Design review of a 70-residue minibinder against a phage tail protein from Parasutterella

The target is a phage tail protein from Parasutterella, and the sequence used here may be only one domain of it.

Target sequence: MASVLGCYGPMPFYCSENAIFNYKDLKSSKQIRWAEHSVYQGKTIKEFLGYSPLEVSFSLRFDASRGIAPLIGIPLLEKLLDQHIALPLIVGGVYMGMMAMDKFDVQHKFFGKGGACIVAEVSVSFSEVGNGLFDGLI

Starting binder sequence: SREMFERAEEISRELQKEYRALIAKEYKRRASSDDPDEEILEELPEQAENLAEAMRMFEKIIRKLMRRLQ

Backbone model:
């Protein structure tokens, strides 16, 4: 029986009974923006300007025999992308923030009787919207 | 920003309701086929439970964030 370990809005992420996660290759990227100033006959000076939005990406496996089937998961991702909205992302046990989905790419792996896709791998990419969880609380 | 959280919750509820119904329809279709796959029929109710649990997690997060915005 699978356990839910995270989500993007209503899309769950989970671990199978064999501790096999339906997501992998989790990558996050946090970047500082600097301005560089030249100083006559001196070292270049950097000025902190702020952070770029957090970027998160990973791969999802949809498997009709274990968890969410491709015929359910792929249309859900498409509808979420088409909403143009930020949703909470929880992955790897961490609340990442309010994240907009930038894109997804589908690789159909296996097909069952009648030609229906029964296993797919989907790469998803997200960007943070706003300044994070607590930016408006001051 | 409160409006953004409220809209996200509304959209997520509607999408989850739609896909719980899709799972039930797919269950009936597969159970009525000439050669039903028992493994898939056992997994479809679990998919419905996973979606429900994700909505509960989502609602908890939204409530915490909305409290922080008052």
């Amino acid at each position: 029986m699978a356990s839910v370990l995270g989500c993007y809005g209503p899309m769950p992420f989970y671990c199978s009974e064999n501790a096999i996660f339906n997501y992998k290759d989790l990558k996050s990227s946090k970047q500082i923006r600097w301005a560089e100033h030249s100083v006559y006959q001196g070292k270049t000076i950097k000025e902190f300007l702020g952070y770029s939005p957090l970027e998160v990406s990973f791969s999802l496996r949809f498997d009709a025999s274990r968890g969410i089937a491709p015929l359910i998961g792929i249309p859900l991702l498409e509808k979420l992308l088409d909403q143009h909205i930020a949703l909470p992302l929880i992955v790897g046990g961490v609340y990442m923030g309010m994240m907009a989905m930038d894109k997804f790419d589908v690789q159909h792996k296996f097909f069952g009787k009648g030609g229906a896709c029964i296993v797919a791998e989907v790469s998803v990419s997200f960007s943070e919207v706003g300044n994070g969880l607590f930016d408006g609380l001051i | 920003s409160r409006e953004m959280f409220e809209r996200a919750e509304e959209i997520s509820r509607e999408l989850q309701k739609e896909y719980r119904a899709l799972i039930a329809k797919e269950y009936k279709r597969r159970a009525s086929s000439d050669d039903p796959d028992e493994e898939i029929l056992e997994e479809l109710p679990e998919q419905a439970e996973n979606l429900a649990e994700a909505m509960r997690m989502f609602e908890k997060i939204i409530r915490k964030l909305m409290r922080r915005l008052q």

Every structure, contact, gain, loss and tie described below is a computational estimate, not a measurement, and whether any of these designs really binds is unknown.

The first mutant carries two substitutions in the binder, Arg30 to Pro near the end of helix 1 and Leu65 to Phe in helix 2. It is predicted to impair binding relative to the starting design, which therefore remains the working design. Neither protein is placed on the target with enough certainty to read contacts, so the loss can't be traced to a lost partner. One possible factor is that proline fits poorly inside a helix, but the larger Phe65 changed at the same time and the two effects can't be separated.

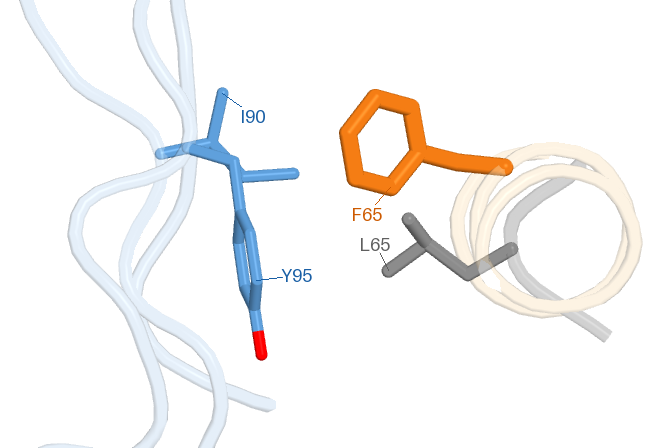
Close-up of Leu65 to Phe, with the old side chain in gray, the new one in orange and target residues Ile90 and Tyr95 in blue; the old binder is laid onto the new pose. These views use one predicted model apiece and draw its polar contacts as dashes; the discussion ignores those that don't recur across predictions.

The next mutant changes Tyr19 to Arg in helix 1 and Ile61 to Met in helix 2. It comes out behind the working design in the prediction, and neither substitution is kept. The binding pose is again too uncertain to say what either residue touches before or after. Tyr19 to Arg trades an aromatic ring for a positive charge, whereas Ile61 to Met keeps a nonpolar side chain, so the first is the more drastic change; that alone doesn't show that it causes the loss.

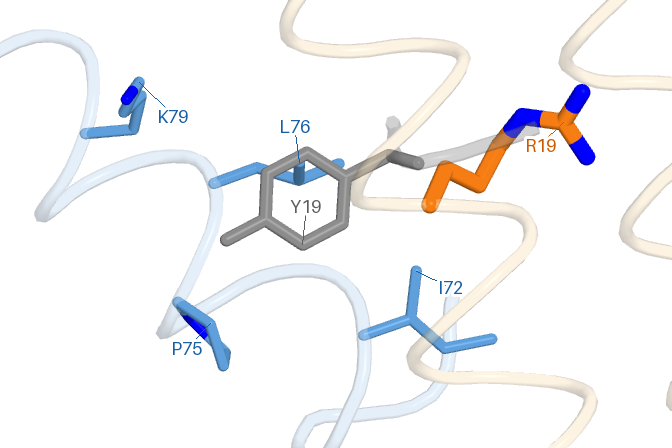
Close-up of Tyr19 to Arg, with target residues Ile72, Pro75, Leu76 and Lys79.

Glu18 to Asp in helix 1 and Glu39 to Arg at the start of helix 2 are tested together. The pair is predicted to leave binding about where it was, so the working design stands. No dependable contacts are available for either residue. Asp18 keeps the negative charge on a shorter side chain, while Arg39 reverses the charge at its position. The neutral result suggests that neither change matters much, although two opposing effects could also cancel.

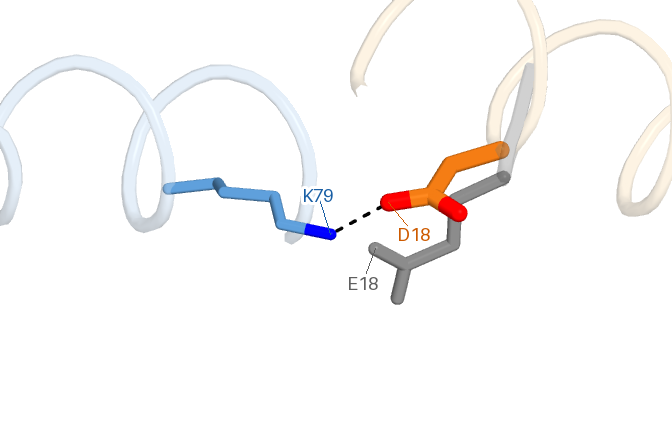
Close-up of Glu18 to Asp, with target residue Lys79.

Another mutant combines Leu15 to Lys in helix 1 with Ala54 to Thr in helix 2. It is predicted to destabilize the complex, and the working design is unchanged. With no reliable pose on either side of the comparison, the contacts offer no explanation. Lys15 puts a positive charge where there was a nonpolar side chain, which may be costly if that position faces a greasy surface, but Thr54 is also larger and more polar than alanine and could share the blame.

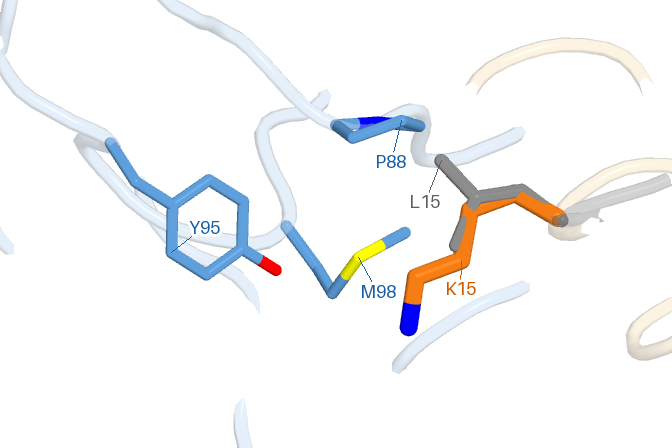
Close-up of Leu15 to Lys, with target residues Pro88, Tyr95 and Met98; the old binder is laid onto the new pose.

Phe5 to Arg and Ile11 to Leu, both in helix 1, make up the following mutant. The prediction puts it behind the working design, which is retained. How these side chains meet the target can't be read with confidence. Arg5 replaces an aromatic, nonpolar group with a charged one, while Leu11 has the same size and greasy character as isoleucine but a different shape. The charge is the more obvious suspect, yet the test doesn't isolate it.

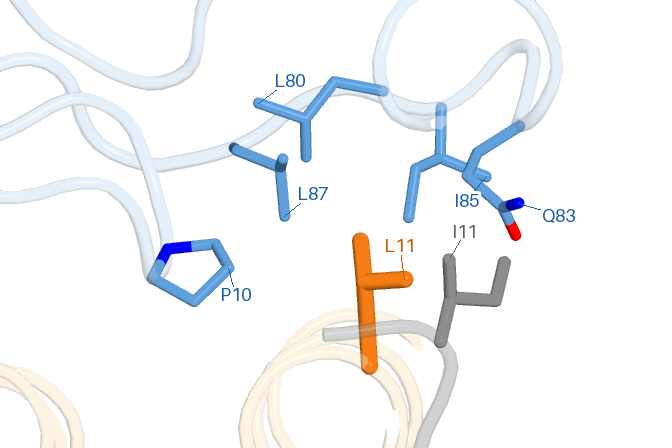
Close-up of Ile11 to Leu, with target residues Pro10, Leu80, Gln83, Ile85 and Leu87.

The mutant with Ala8 to Ile in helix 1 and Glu53 to Lys in helix 2 is predicted to impair binding, so neither substitution is carried forward. Its contacts, like those of the working design, remain unresolved. Ile8 adds bulk and Lys53 reverses a charge. Either could be unwelcome, and nothing here distinguishes them.

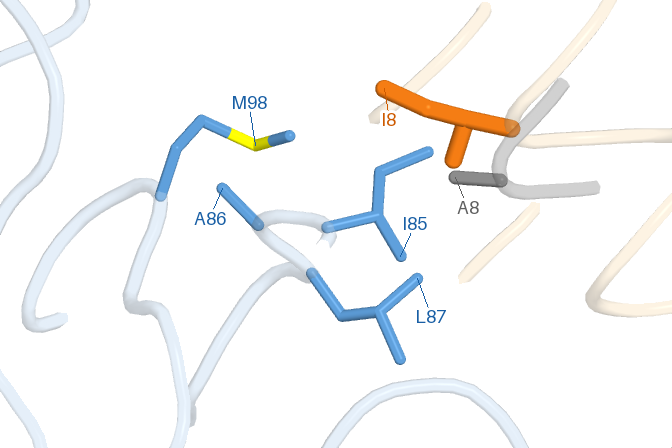
Close-up of Ala8 to Ile, with target residues Ile85, Ala86, Leu87 and Met98.

Ala54 to Val and Leu65 to Glu, both in helix 2, are then made together. This mutant is predicted to bind about as well as the working design, and it is not adopted. No contact can be assigned to either position. Val54 is a modest increase in size, while Glu65 exchanges a greasy side chain for a negative charge. That the pair is tolerated hints that position 65 does not depend strictly on a nonpolar group, unless the two changes offset each other.

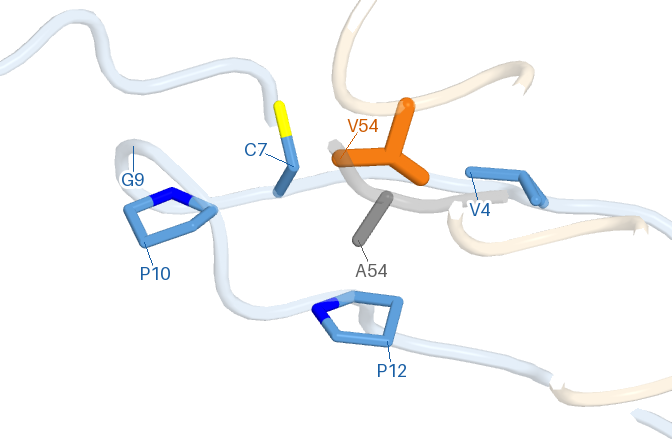
Close-up of Ala54 to Val, with target residues Val4, Cys7, Gly9, Pro10 and Pro12.

Ala54 to Tyr is tested alone. It is predicted to destabilize the complex, and alanine stays in the working design. Because this is a single substitution, the loss belongs to Tyr54, even though the uncertain pose gives no contacts to account for it. The likeliest reason is size: tyrosine is far bulkier than alanine, whereas the smaller valine was tolerated as part of a pair.

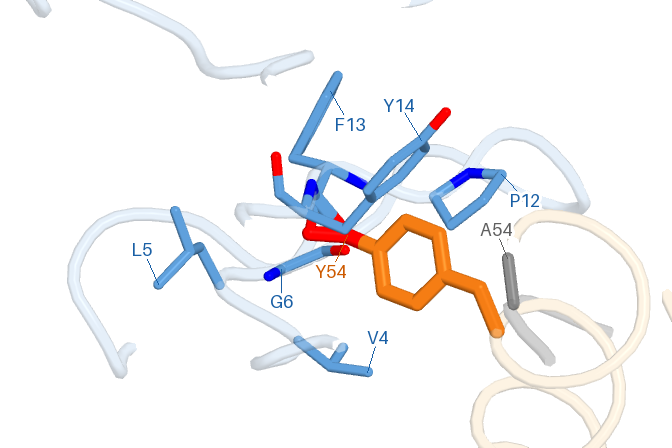
Close-up of Ala54 to Tyr, with target residues Val4, Leu5, Gly6, Pro12, Phe13 and Tyr14; the old binder is laid onto the new pose.

Two charged residues of helix 1 change next, Arg7 to Val and Glu18 to Arg. The mutant comes out behind in the prediction, leaving the working design as it was. The model doesn't settle on a placement that would show what either residue loses. At position 18 the substitution reverses the charge, whereas the earlier Asp18, in its own pair, kept the charge and cost nothing. That pattern is compatible with a preference for a negative group there, but Val7 may be responsible instead.

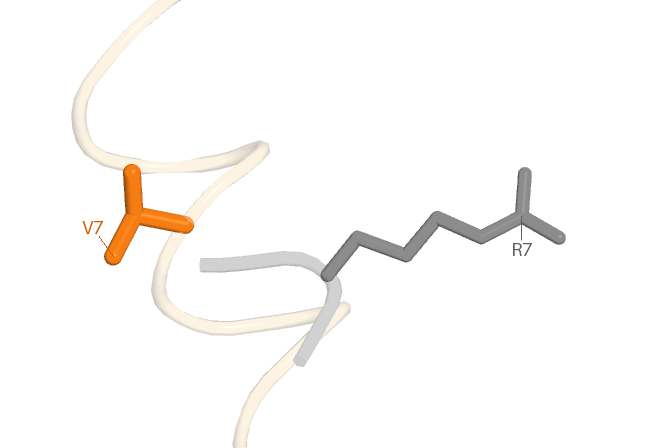
Close-up of Arg7 to Val, where no target residue is close enough to be drawn.

The next mutant has Leu22 to Ile in helix 1 and Ile62 to Pro in helix 2. It is predicted to impair binding, and the working design is kept. Contacts at both positions are still undefined. Ile22 is a conservative swap in size and polarity, while Pro62 places a poorly suited residue within a helix, so the proline is the more plausible cause, though not a proven one.

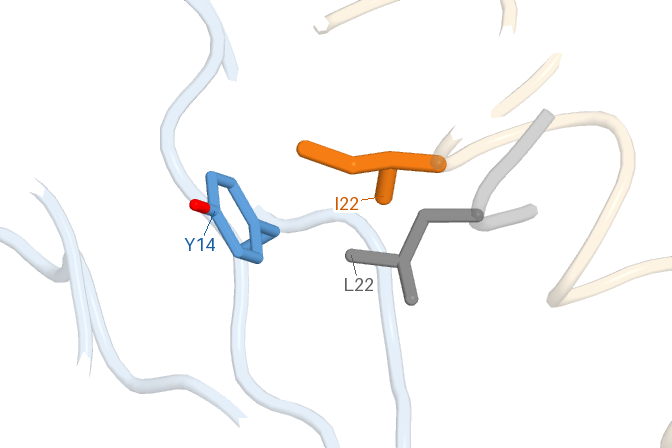
Close-up of Leu22 to Ile, with target residue Tyr14; the old binder is laid onto the new pose.

In helix 2, Glu39 to Gln is combined with Leu65 to Ile. Predicted binding is essentially unchanged, and neither substitution enters the working design. There is no trustworthy interface to compare. Gln39 removes a charge and Ile65 preserves a nonpolar side chain. Together with the earlier neutral pairs containing Arg39 and Glu65, this suggests that both positions are fairly tolerant.

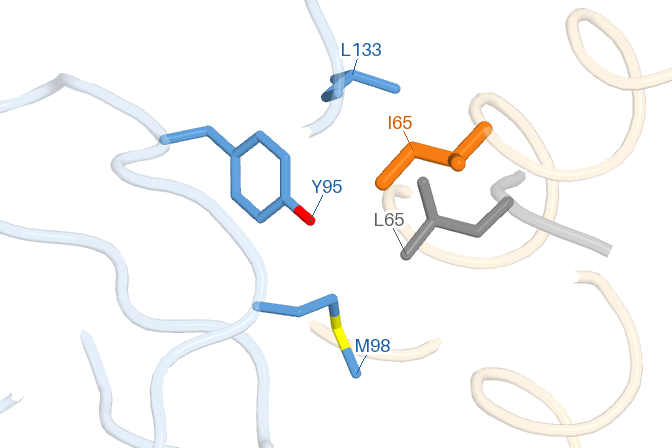
Close-up of Leu65 to Ile, with target residues Tyr95, Met98 and Leu133.

Ser12 to Val in helix 1 and Glu43 to Gln in helix 2 come next as a pair. The mutant is predicted to improve binding by a large margin, and it becomes the working design. It also has an interface that can be read, which its predecessor lacked. Val12 lies against target residues Gly9, Pro10 and Leu87, and the side chain of Gln43 hydrogen-bonds to the target backbone at Asn18, Ser65 and Gly67. A nonpolar valine plausibly suits proline and leucine neighbors better than serine does, and an uncharged amide plausibly suits that stretch of backbone. The two arrive together, so the gain can't be divided between them.

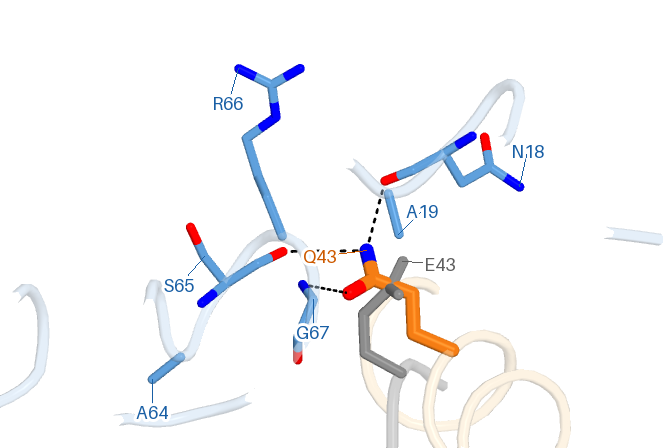
Close-up of Glu43 to Gln, with target residues Asn18, Ala19, Ala64, Ser65, Arg66 and Gly67.

From this new working design, Met57 to Glu and Leu69 to His are made in helix 2. The mutant is predicted to destabilize the complex severely, and both substitutions are dropped. Beforehand, Met57 sits against target residues Val4, Gly6 and Ile90, and Leu69 against Phe134. Afterward, the model no longer gives a dependable interface. Placing a charged glutamate beside valine and isoleucine is a plausible cause, but His69 also replaces a greasy contact, so the damage can't be assigned to one position.

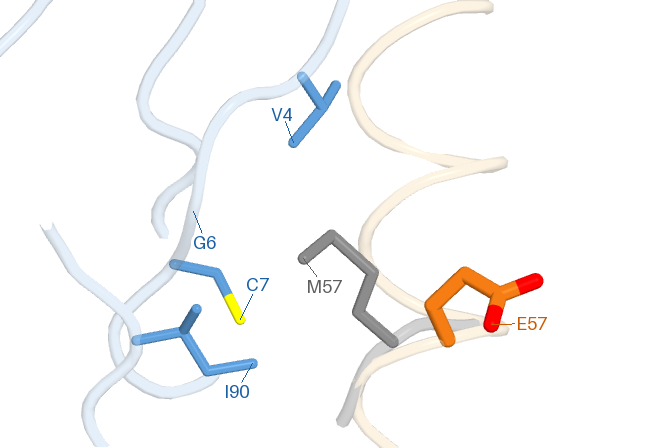
Close-up of Met57 to Glu, with target residues Val4, Gly6, Cys7 and Ile90; the mutant is laid onto the earlier design's pose.

Ile62 to Trp and Arg68 to Val, again in helix 2, form another mutant. It falls behind the working design in the prediction and is not carried forward. Ile62 contacts target Pro88; Trp62 keeps that contact and adds Met98. Arg68 gives up target Phe134 and Leu137, and Val68 meets Leu133 instead. Elsewhere, binder Lys64 gains a side-chain hydrogen bond to the backbone of target Leu137 and a contact with that residue, while Val12 loses Gly9. These gains and losses do not clearly explain the poorer result; extra contacts evidently don't guarantee a better prediction.

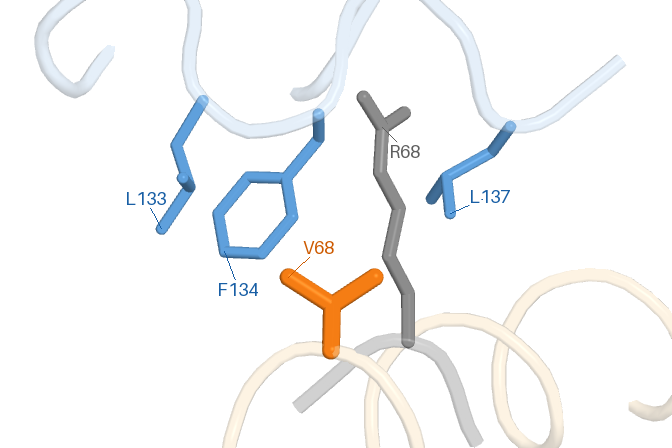
Close-up of Arg68 to Val, with target residues Leu133, Phe134 and Leu137.

Helix 1 then receives Ile11 to Val and Leu22 to Arg. This mutant comes out ahead in the prediction, a plain improvement, and becomes the working design. Val11 retains the contacts of Ile11 with target Gln83 and Ile85. Leu22 had no steady partner, whereas Arg22 rests against target Ile72 and Pro75. The new contacts make Arg22 a reasonable candidate for the gain, perhaps because its longer side chain reaches farther, but the slightly smaller Val11 may contribute too.

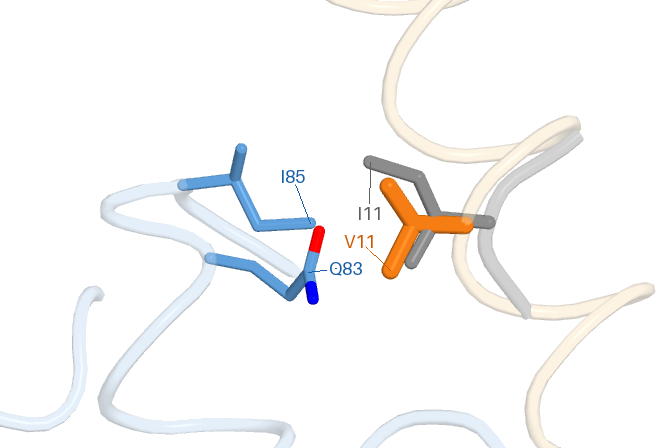
Close-up of Ile11 to Val, with target residues Gln83 and Ile85.

Position 11 changes again, Val11 to Phe, alongside Leu51 to Tyr in helix 2. The mutant is predicted to impair binding drastically, and the working design keeps Val11 and Leu51. Before the change, Val11 touches target Gln83 and Ile85, and Leu51 touches target Pro10. Afterward, neither position has a contact that can be trusted. Both substitutions put a large aromatic ring where a smaller side chain had fitted, so crowding is a reasonable inference, with no way to tell which ring does more harm.

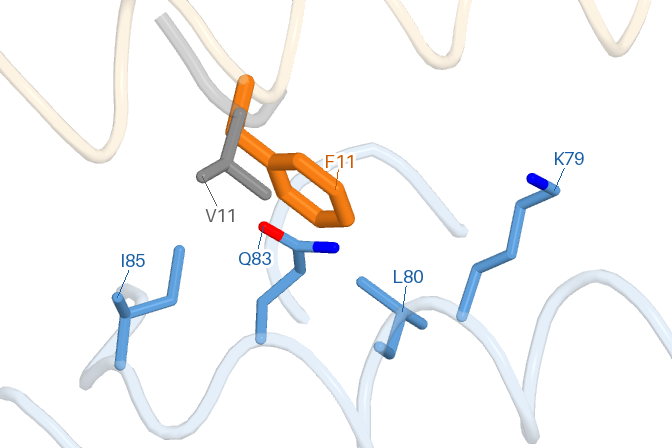
Close-up of Val11 to Phe, with target residues Lys79, Leu80, Gln83 and Ile85.

Phe5 to Leu, in helix 1, is made by itself. It is predicted to have no appreciable effect on binding, so phenylalanine stays in the working design. Phe5 meets target Met98 and Phe134; Leu5 keeps only Met98. Binder Met55 also loses target Pro10, and Ile62 loses Pro88. Leucine remains nonpolar, which may be enough here, though the contacts alone would have suggested a small cost.

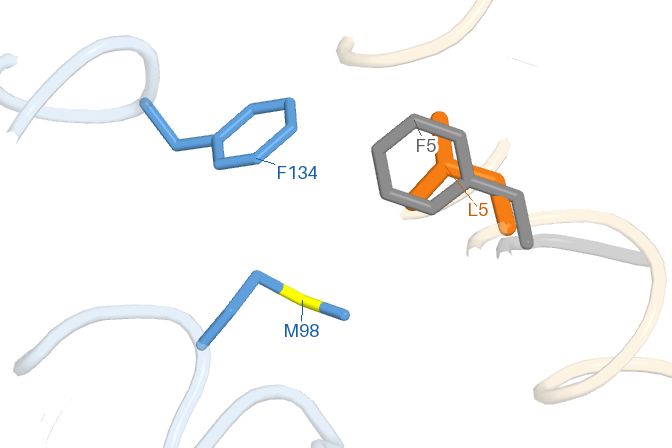
Close-up of Phe5 to Leu, with target residues Met98 and Phe134.

Gln43 to Asn is also a single substitution, at the helix 2 position changed earlier from glutamate. It is predicted to improve binding, again plainly, and it enters the working design. Gln43's side chain hydrogen-bonds to the target backbone at Ser65 and Gly67; Asn43's does so at Ala64 and Gly67, and the residue also lies against Ser65, Arg66 and Gly67. The shorter amide may simply fit this loop more closely. Other contacts shift as well: binder Met4 gains Met98, Ile23 gains Ile72, and Asp35 forms a salt bridge with target Lys113, while Glu46 loses Ala2 and a hydrogen bond to Ser16, and Asn50 loses Tyr14.

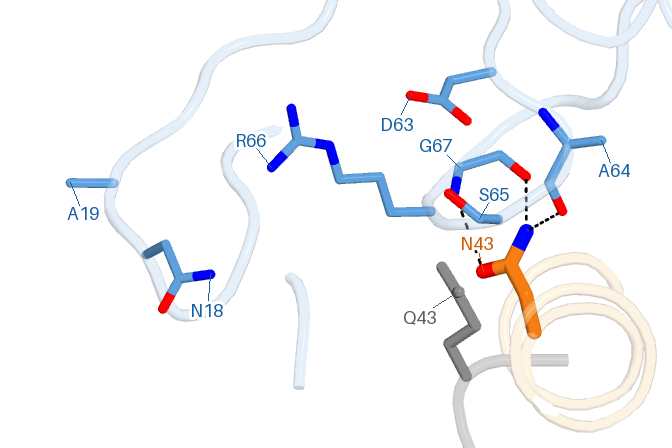
Close-up of Gln43 to Asn, with target residues Asn18, Ala19, Asp63, Ala64, Ser65, Arg66 and Gly67.

Phe5 to Leu returns, now paired with Asn43 to Glu. The mutant is predicted to impair binding, and the working design keeps Phe5 and Asn43. Leu5 touches target Met98 and Phe134, where Phe5 had touched only Met98. Glu43 loses both hydrogen bonds to the target backbone and keeps only a contact with Arg66. The salt bridge between binder Asp35 and target Lys113 disappears too, as does the contact of Ile23 with Ile72, although Arg22 gains a hydrogen bond to the backbone of Leu71. Since Leu5 alone was neutral in the preceding background, Glu43 is the likelier source of the loss, but the pair doesn't prove it.

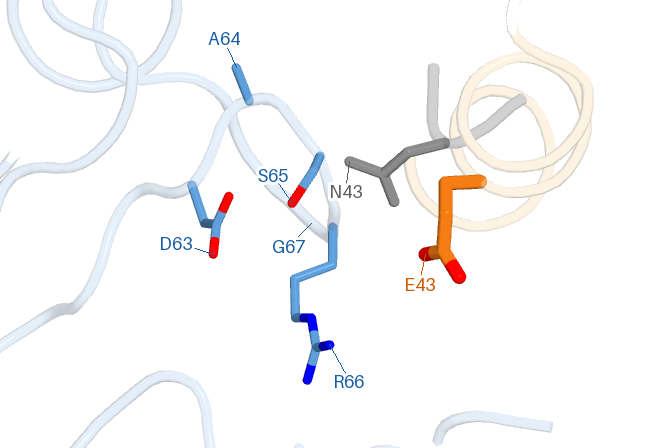
Close-up of Asn43 to Glu, with target residues Asp63, Ala64, Ser65, Arg66 and Gly67.

The best design overall is therefore the one with Val11, Val12, Arg22 and Asn43, predicted to be far better than the starting design and modelled with a confident interface.

Final binder sequence: SREMFERAEEVVRELQKEYRARIAKEYKRRASSDDPDEEILENLPEQAENLAEAMRMFEKIIRKLMRRLQ

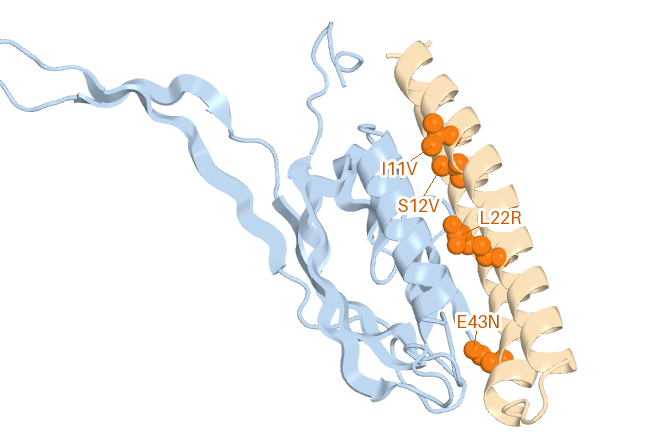
The whole final complex, with the target in pale blue, the binder in pale orange and the side chains that differ from the start as orange spheres.

Taken together, the predictions favor a binder that lays two helices over a largely nonpolar target surface and adds a few well-placed polar contacts. In helix 2, Met57 sits among target Val4, Leu5, Gly6, Cys7 and Ile90, while Phe58, Ile61 and Ile62 cover Pro88, with Ile61 also reaching Ile90 and Tyr95. Nonpolar side chains are the natural choice here, and a charge at 57 looks risky, though it was tested only alongside a change at 69. Leu65 touches Tyr95 but seems more forgiving, since isoleucine and even glutamate appeared in neutral pairs.

Near target Pro10 and Pro12, the predictions favor modest side chains. Ala54 should stay small: tyrosine there was unfavorable on its own, while valine was tolerated in a pair. Leu51 is best left as it is, because its exchange for tyrosine belonged to a badly failing pair. In helix 1, Val11 against Gln83 and Ile85, and Val12 against Gly9 and Leu87, point to compact nonpolar groups; phenylalanine at 11 is best avoided, with the same caveat about pairing. Position 5, against Met98, accepts phenylalanine or leucine, while arginine there appeared only in a losing pair.

The polar contacts deserve equal care. Position 43 favors a neutral amide facing the target loop at Ala64 to Gly67, with asparagine ahead of glutamine in a direct comparison and glutamate apparently unfavorable. Gln47 adds side-chain hydrogen bonds to the backbone of Gly67 and Ala69, and was never varied. Glu18 pairs with target Lys79, so a negative charge is sensible there: aspartate was tolerated and arginine was not, each in a pair. Arg22 against Pro75 and Asp35 with Lys113 are worth keeping, though neither has been tested alone. The most useful next experiments would separate the paired substitutions, starting with Val12, Arg22 and Met57.